The target, a response regulator with CheY-like receiver, AAA-type ATPase and DNA-binding domains from Cyanophyceae, is represented by this sequence, which may cover just one domain: MPLILIVDDAQFTRRVICKSLQKQGYITREASNGREAIGLLDEEVPDCILLDLLMPEFDGWDVLTFLKENNYQIPVIVITADIQETSRQHCFELGAKAVINKPPKPDELNNALKKILGCTEENAR

The starting binder is a 112-residue nanobody: EVQLVESGGGLVQAGGSLRLSCVASGIIDLGGLQAWYRQPPGNERDWVATIAKDFTVYADSVKGRFTVSRDNAKNTLYLQMNSLEPEDTATYYCWDHKANIWGQGTLVTVSS

The two are predicted to dock like this:
């Protein structure tokens, strides 16, 4: 069961995403800010991080930069309202595997997770 | 008016060092995210280094040789470049994420 860490300072957003992921069979953990997210990595390494960029004080850019500086290999999907192309490109330079606009559409998020976690899609018929 | 102005470029021998500065004017929050990019002659712009609040990261090609830092009291972002190689020849730009602006660039030429 893949463990997904959801990092977003908005409780409503985290709850909606967590419920959707749990229905898809994922185990979820939540963090309400970047410092809490980094602390949780010391306890248990998730299979993927869903990361909001815009958070007070210790934001998603700090988390991305921390992960890259410390050579973590955890895939990150950025979910953000910041849609400037330069910012999107910079997320990829910092190691993000996908950037999804808020609010995330369930199909878009599920497809990104399947690609990143090695899933399959070659379904079938 | 909000501007970024790079300086400190020039001609240097391989193995040498340079320190680039990027002075921010206007209301730019240097406690946020800034980066250095470079554009080699005839090529596309490449990422060099990023500084966030407490963390810094570097492209593999410059890791261990370049150090990014900033001085909020002077509104200045720095790039210390050591052990320069001819492949480091480029125009260097600083970028501020929040304002989404670039400086005009400063040319660094490394001769063999």
């Amino acid at each position: 069961m893949p463990l997904i860490l959801i990092v977003d300072d908005a409780q409503f957003t985290r709850r909606v995403i967590c419920k959707s992921l749990q229905k898809q069979g994922y185990i979820t953990r939540e963090a309400s800010n970047g410092r809490e997210a980094i602390g949780l990595l010391d306890e248990e390494v998730p299979d993927c991080i869903l990361l909001d960029l815009l958070m007070p004080e210790f934001d998603g850019w700090d988390v991305l930069t921390f992960l890259k500086e410390n050579n973590y290999q955890i895939p990150v999907i950025v979910i953000t309202a910041d849609i400037q192309e330069t910012s999107r490109q910079h997320c990829f330079e910092l190691g993000a595997k996908a950037v999804i606009n808020k609010p995330p559409k369930p199909d878009e998020l599920n497809n990104a997770l399947k690609k990143i976690l090695g899933c399959t899609e070659e379904n079938a018929r | 008016e909000v501007q970024l102005v790079e300086s400190g470029g020039g001609l240097v021998q391989a193995g040498g060092s340079l320190r680039l500065s990027c002075v921010a004017s206007g209301i730019i929050d240097l406690g946020g995210l800034q980066a250095w990019y470079r554009q080699p002659p005839g090529n596309e712009r490449d990422w060099v280094a990023t500084i966030a609040k407490d963390f810094t990261v570097y492209a593999d090609s410059v890791k261990g040789r370049f150090t990014v830092s900033r001085d909020n009291a002077k509104n200045t972002l720095y790039l210390q470049m050591n052990s320069l190689e001819p492949e480091d020849t480029a125009t260097y730009y600083c970028w501020d994420h929040k304002a989404n602006i670039w400086g005009q660039g400063t040319l660094v030429t490394v001769s063999s």

Residues are numbered sequentially along each chain, not by an antibody scheme. All structures and binding effects here are predicted by computation, and none has been measured.

The site spans two helical stretches of the target and their neighboring loops. On one side, target Phe58, Trp61, Thr65 and Phe66 offer packing surface among the charged Glu57, Asp62, Lys68 and Glu69. On the other lie target Gln84, Thr86, Ser87, His90, Glu93 and Leu94. The binder's CDR2 loop covers much of the first side and CDR3 much of the second, joined by Leu33 of CDR1 and framework residues Tyr37 and Trp47. Each mutant is compared with its parent, the best design up to that point.

## Mutant 1

Val57Ile + His97Asp is disfavored by the calculation. In the parent, binder Val57 rests against target Thr65, Lys68 and Glu69, while binder His97 touches target Trp61 and hydrogen-bonds to Asp82 and Ser87. The mutant cannot be placed reliably. An aspartate near target Asp82 may be repelled, although the larger isoleucine could also contribute.

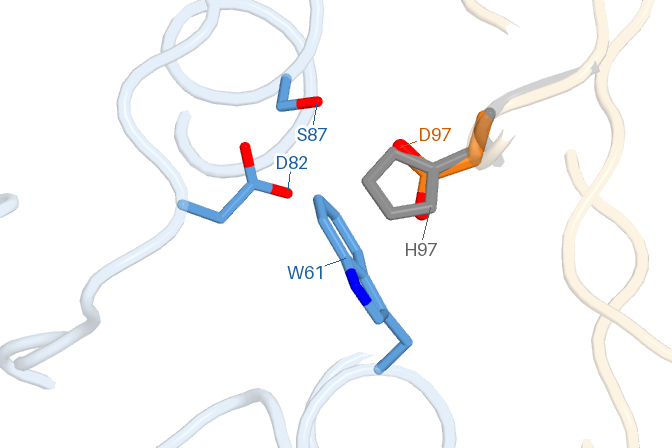
His97Asp is overlaid on the parent's pose near target Trp61, Asp82 and Ser87, with the old side chain gray, the new one orange and target residues blue. Here and below, any dashes link polar atoms that lie close in one sampled model; the text follows the consensus of the predictions, so the two can differ.

## Mutant 2

Gly31Asn + Ala99Asn has a positive predicted effect and becomes the parent. Neither position holds a lasting contact with the target, before or after. Elsewhere, binder Trp47 gains contact with target His90, and the backbone of binder Thr56 hydrogen-bonds to target Glu69. The benefit may be indirect, perhaps through loop shape.

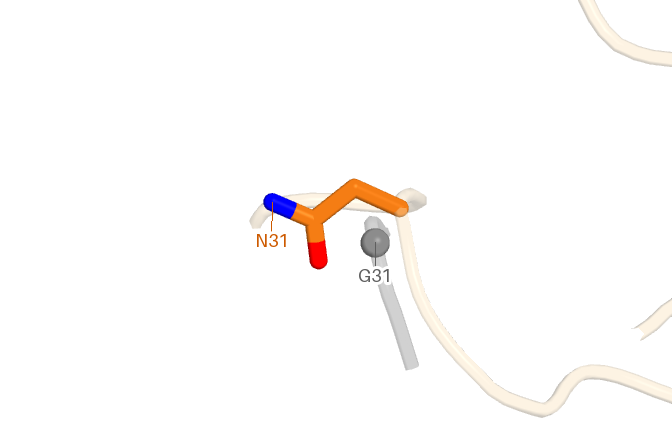
Gly31Asn is shown with no target residue near enough to draw.

## Mutant 3

Phe55Arg + Asn100Pro is far less likely to bind, by the model. The parent's Phe55 nestles among target Phe58, Thr65, Phe66 and Glu69, and its Asn100 hydrogen-bonds to target Gln84. No dependable complex emerges for the mutant. Arginine would bring charge to an aromatic patch, and proline lacks asparagine's hydrogen-bonding groups, so either could be responsible.

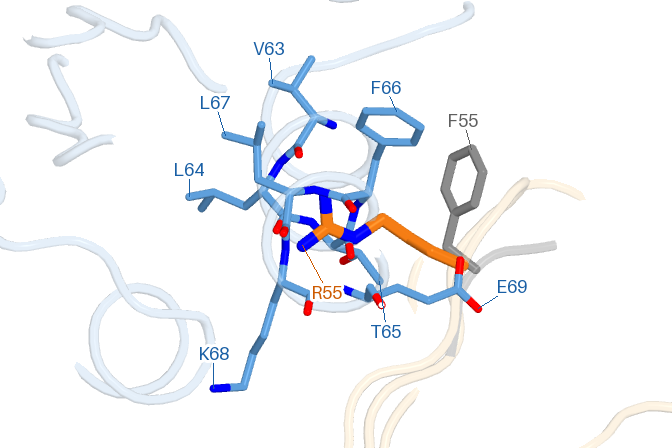
Phe55Arg is laid onto the parent's pose beside target residues Val63 through Glu69.

## Mutant 4

The calculation strongly disfavors Asp54Lys + Phe55Asn. Binder Asp54 only grazes target Glu69, whereas binder Phe55 meets target Phe58 and Phe66. The mutant's placement is uncertain, but loss of the aromatic ring seems a likelier cause than the charge reversal at the edge of the site.

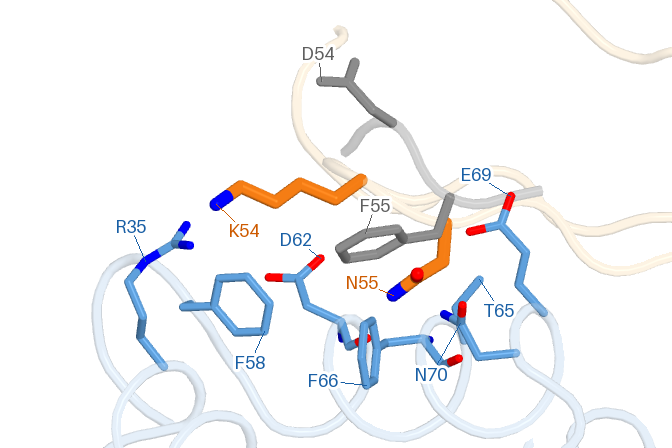
Asp54Lys + Phe55Asn is superimposed on the parent's pose near target Phe58, Phe66 and Glu69.

## Mutant 5

For Ala52Ile + Val57Ile, the predicted effect is strongly negative. Both original binder residues lie against target Thr65, and the mutant finds no convincing fit. Enlarging two side chains that face the same stretch of helix may crowd it, even though both remain hydrophobic.

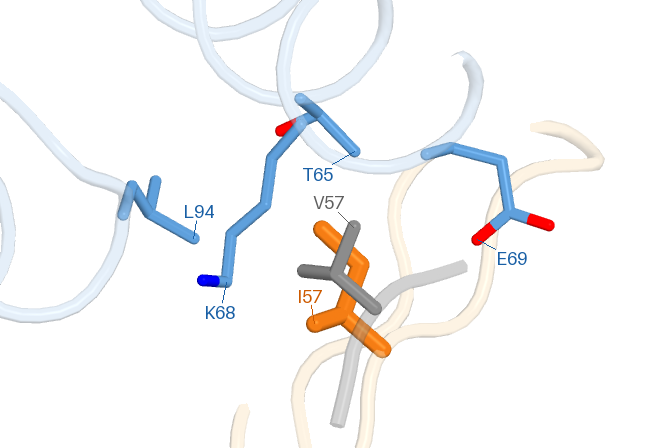
Val57Ile appears with target Thr65, Lys68, Glu69 and Leu94.

## Mutant 6

Lys53Met + Thr56Tyr makes binding much less likely in the model. The parent's Lys53 forms a salt bridge with target Asp62 and a hydrogen bond to the backbone of target Glu57, while its Thr56 reaches target Glu69 through a backbone bond. The new contacts cannot be assigned. Methionine keeps much of lysine's length without its charge, a plausible loss, and tyrosine's bulk may also disturb the loop.

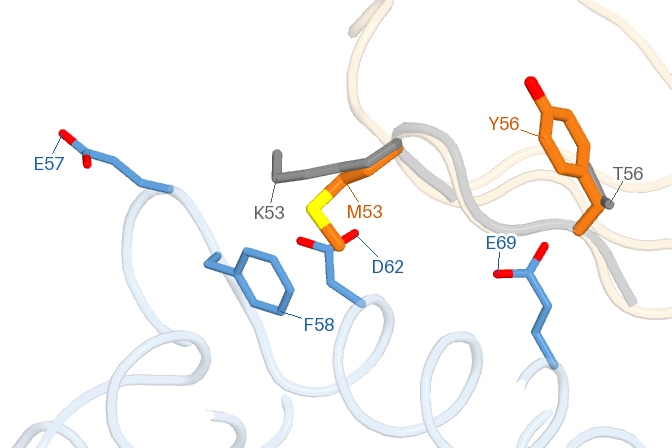
Lys53Met + Thr56Tyr is set on the parent's pose with target Glu57, Phe58, Asp62 and Glu69.

## Mutant 7

Thr50Ser + Lys53Phe is heavily disfavored by the calculation. Binder Thr50 hydrogen-bonds to target His90 and touches both that residue and Leu94. The mutant has no well-defined position on the target. Serine lacks a methyl group that may support this packing, and phenylalanine cannot replace the salt bridge to target Asp62.

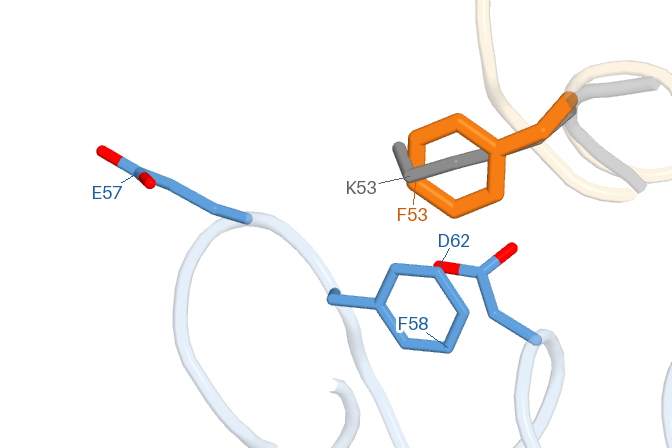
Lys53Phe is overlaid on the parent's pose beside target Glu57, Phe58 and Asp62.

## Mutant 8

Lys53Leu + His97Met has a negative predicted effect. The substitutions remove the groups that bond to target Glu57 and Asp62 on one side and Trp61, Asp82 and Ser87 on the other. No trustworthy arrangement results, suggesting that these hydrophobic replacements together fail to repay the lost polar contacts.

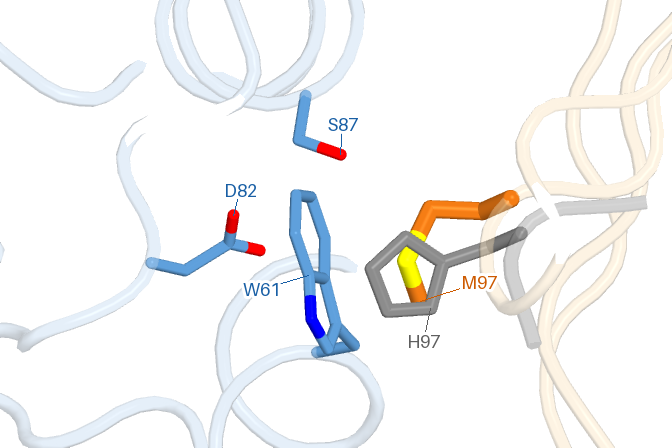
His97Met is shown with target Trp61, Asp82 and Ser87.

## Mutant 9

His97Leu + Asn99Leu is more likely to bind, by the model, and is carried forward. Binder Leu97 gives up histidine's hydrogen bonds and rests against target Trp61 and Ser87, while binder Leu33 gains contact with target His90. Binder position 99 still makes no persistent contact. Nonpolar packing beside the tryptophan appears able to replace the hydrogen bonds, though the gain cannot be assigned to either leucine alone.

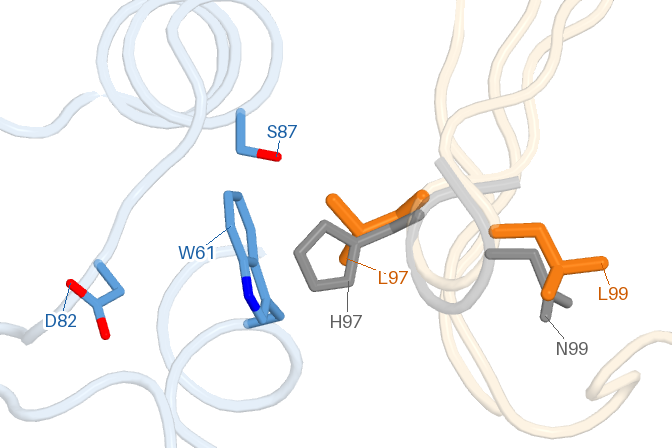
His97Leu + Asn99Leu appears with target Trp61, Asp82 and Ser87.

## Mutant 10

Leu33Phe + Val57Tyr has a large negative predicted effect. The parent's Leu33 spans target Trp61 and His90, and its Val57 lies along target Thr65, Lys68 and Glu69. The model cannot settle the mutant on the target, possibly because one or both spaces are too tight for an aromatic ring.

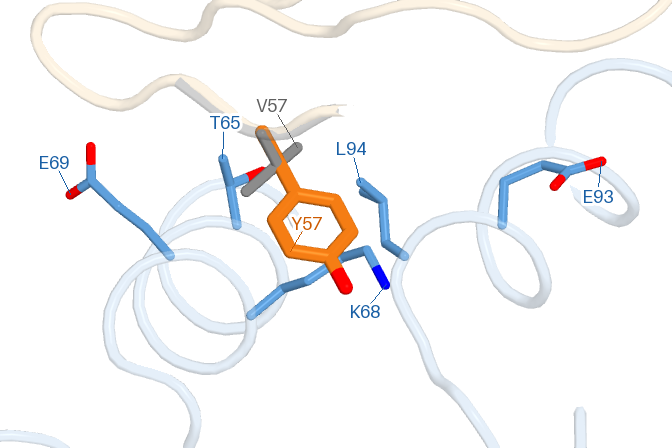
Val57Tyr is laid onto the parent's pose among target Thr65, Lys68, Glu69, Glu93 and Leu94.

## Mutant 11

With Phe55Trp + Thr56Ser, modelled binding becomes far less likely. The parent uses these positions to cover target Phe58 and Phe66 and bond to Glu69, but the mutant's orientation is unresolved. Since serine retains the backbone that makes the bond, the larger tryptophan ring is the more natural suspect.

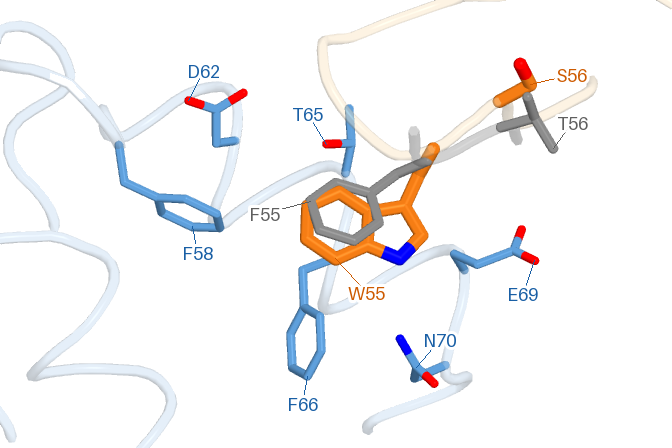
Phe55Trp + Thr56Ser is drawn near target Phe58, Thr65, Phe66 and Glu69.

## Mutant 12

The calculation disfavors Thr50Asp + Phe55Leu. The binder adopts a different pose, in which position 50 leaves target His90 and Leu94 to touch target Phe58 and form a salt bridge with target Arg35. Binder Leu55 meets target Phe58 and Asp62, without phenylalanine's contacts to Thr65, Phe66 and Glu69. The new salt bridge apparently does not make up for the original fit.

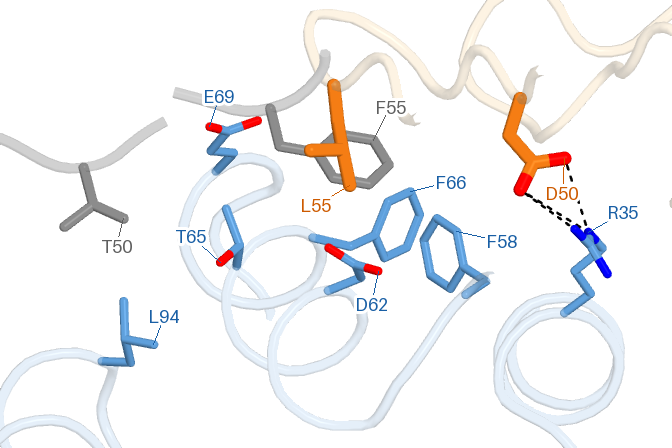
Thr50Asp + Phe55Leu is shown with target Arg35, Phe58, Asp62, Phe66 and Leu94.

## Mutant 13

The predicted effect of Thr50His + Trp95Phe is sharply negative. Binder Thr50 hydrogen-bonds to target His90, and binder Trp95 covers target Thr86, Ser87 and His90. The mutant yields no reliable interface. Enlarging one neighbor of the target histidine while shrinking another may spoil the fit around it.

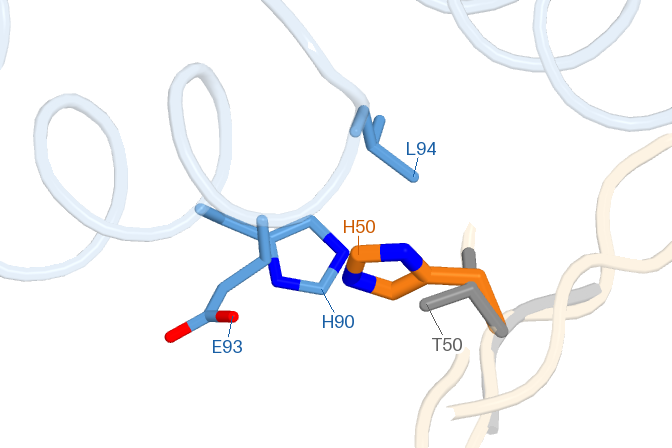
Thr50His is superimposed on the parent's pose near target His90, Glu93 and Leu94.

## Mutant 14

Asp54Gly + Leu97Phe is much less likely to bind, by the model. Binder Phe97 keeps leucine's contacts with target Trp61 and Ser87 and adds target Leu54, while binder Gly54 loses only a marginal contact with target Glu69. These contacts do not explain so large a decline.

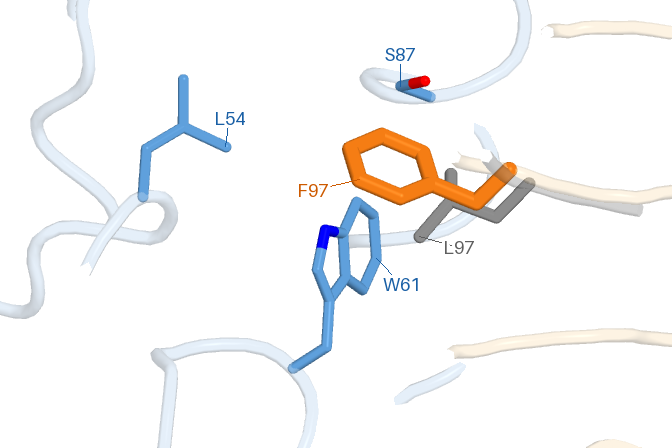
Leu97Phe appears beside target Leu54, Trp61 and Ser87.

## Mutant 15

Thr50Ser + Ala52Ser is strongly disfavored by the calculation. In the parent, Thr50 meets target His90 and Leu94, and Ala52 meets target Thr65. Where the mutant sits is unclear. Both changes make these side chains less hydrophobic, which may undermine close packing despite the small differences in size.

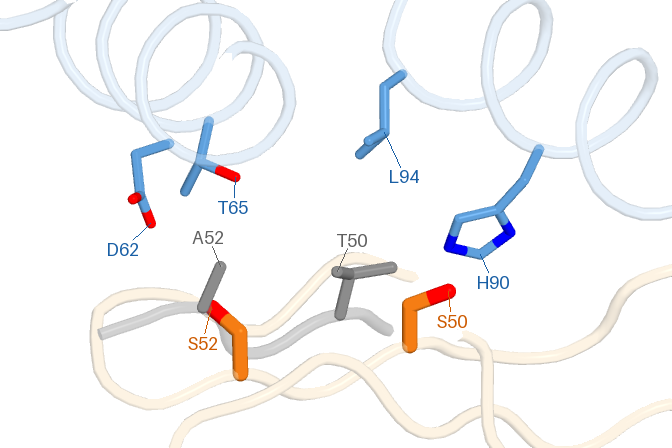
Thr50Ser + Ala52Ser is drawn with target Asp62, Thr65, His90 and Leu94.

## Mutant 16

Ala52Thr + Leu97His lowers the modelled likelihood of binding. Binder Thr52 still touches target Thr65, and the restored His97 contacts target Trp61 and hydrogen-bonds to Ser87. Binder Asn100 gains a hydrogen bond to target Thr86, but binder Lys53 loses its bond to target Glu57 and its packing against Phe58 and Asp62. Those losses in CDR2 may outweigh the gains in CDR3.

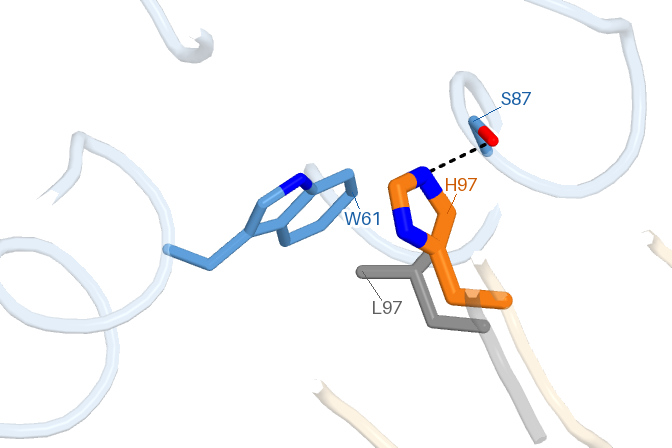
Leu97His is shown next to target Trp61 and Ser87.

## Mutant 17

For Ala35Arg + Leu97Val, the calculation gives a strongly negative effect. Binder Ala35 just brushes target His90, and binder Leu97 leans on target Trp61 and Ser87. No credible placement is found for the mutant. Arginine may not fit in alanine's space, and valine may be too short to reach leucine's partners.

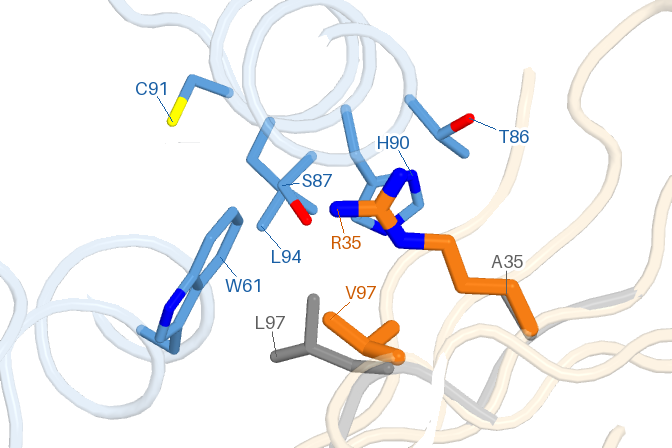
Ala35Arg + Leu97Val is overlaid on the parent's pose near target Trp61, Ser87 and His90.

## Mutant 18

Gln34Met + Ala52Val is strongly favored by the calculation and becomes the parent. Binder Val52 keeps alanine's contact with target Thr65 and also reaches Asp62, whereas binder position 34 has no stable target contact in either form. Valine may fill a small space for which isoleucine is too large and serine and threonine too polar. Each was tried with a second substitution, however, and Met34 could contribute from within the binder.

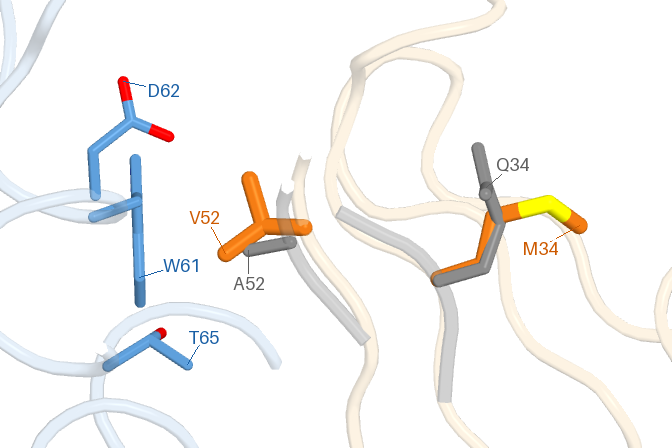
Gln34Met + Ala52Val appears with target Trp61, Asp62 and Thr65.

## Mutant 19

By the model, Ala35Gly + Trp95Leu is far less likely to bind. Neither new residue keeps a steady hold on the target, so tryptophan's coverage of target Thr86, Ser87 and His90 disappears. Nearby packing rearranges: target His90 exchanges binder Leu33 and Tyr37 for Thr50 and Leu97, and target Leu94 loses binder Thr50. A new hydrogen bond from binder Tyr37 to target Glu93 seems insufficient to offset the missing ring.

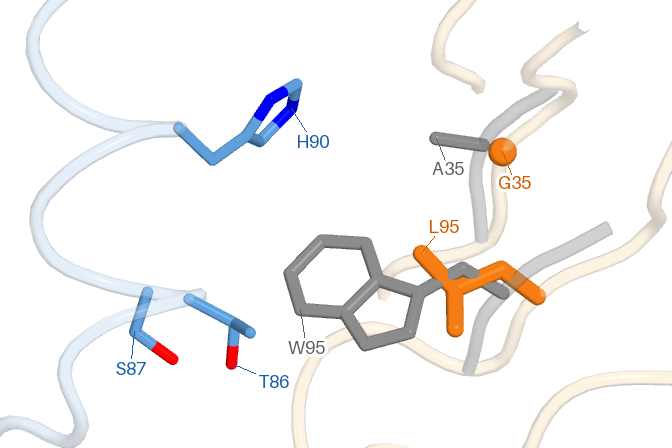
Ala35Gly + Trp95Leu is shown with target Thr86, Ser87 and His90.

## The resulting design

Mutant 18 is the best overall and is predicted to be far more likely to bind than the start. It carries Gly31Asn + Gln34Met + Ala52Val + His97Leu + Ala99Leu, giving this sequence: EVQLVESGGGLVQAGGSLRLSCVASGIIDLNGLMAWYRQPPGNERDWVATIVKDFTVYADSVKGRFTVSRDNAKNTLYLQMNSLEPEDTATYYCWDLKLNIWGQGTLVTVSS

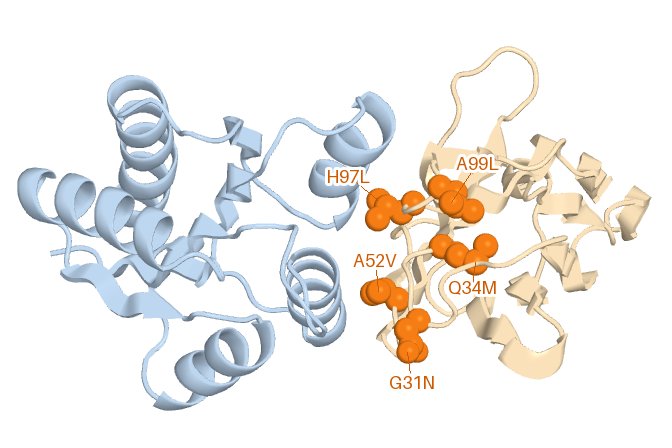
The final complex shows the target in pale blue and the binder in pale orange, with side chains that differ from the start as orange spheres.

Because the substitutions come in pairs, preferences at single positions remain inferences. In CDR2, the predictions favor phenylalanine at 55 against target Phe58 and Phe66, positively charged lysine at 53 beside target Asp62, and compact valines at 52 and 57 around target Thr65. Around target His90, they favor keeping the binder's hydrogen-bonding Thr50 and Tyr37 and the broad rings of Trp47 and Trp95. Binder leucines at 33 and 97 suit target Trp61, and binder Asn100 supplies a polar contact to target Gln84.

The predictions disfavor designs that remove the binder's charge at 53, replace its rings at 55 or 95, alter its threonine at 50, or add bulk at 33, 35 or 57. They favor closely sized hydrophobic side chains against the target's helices, with polar partners kept for its Asp62 and His90.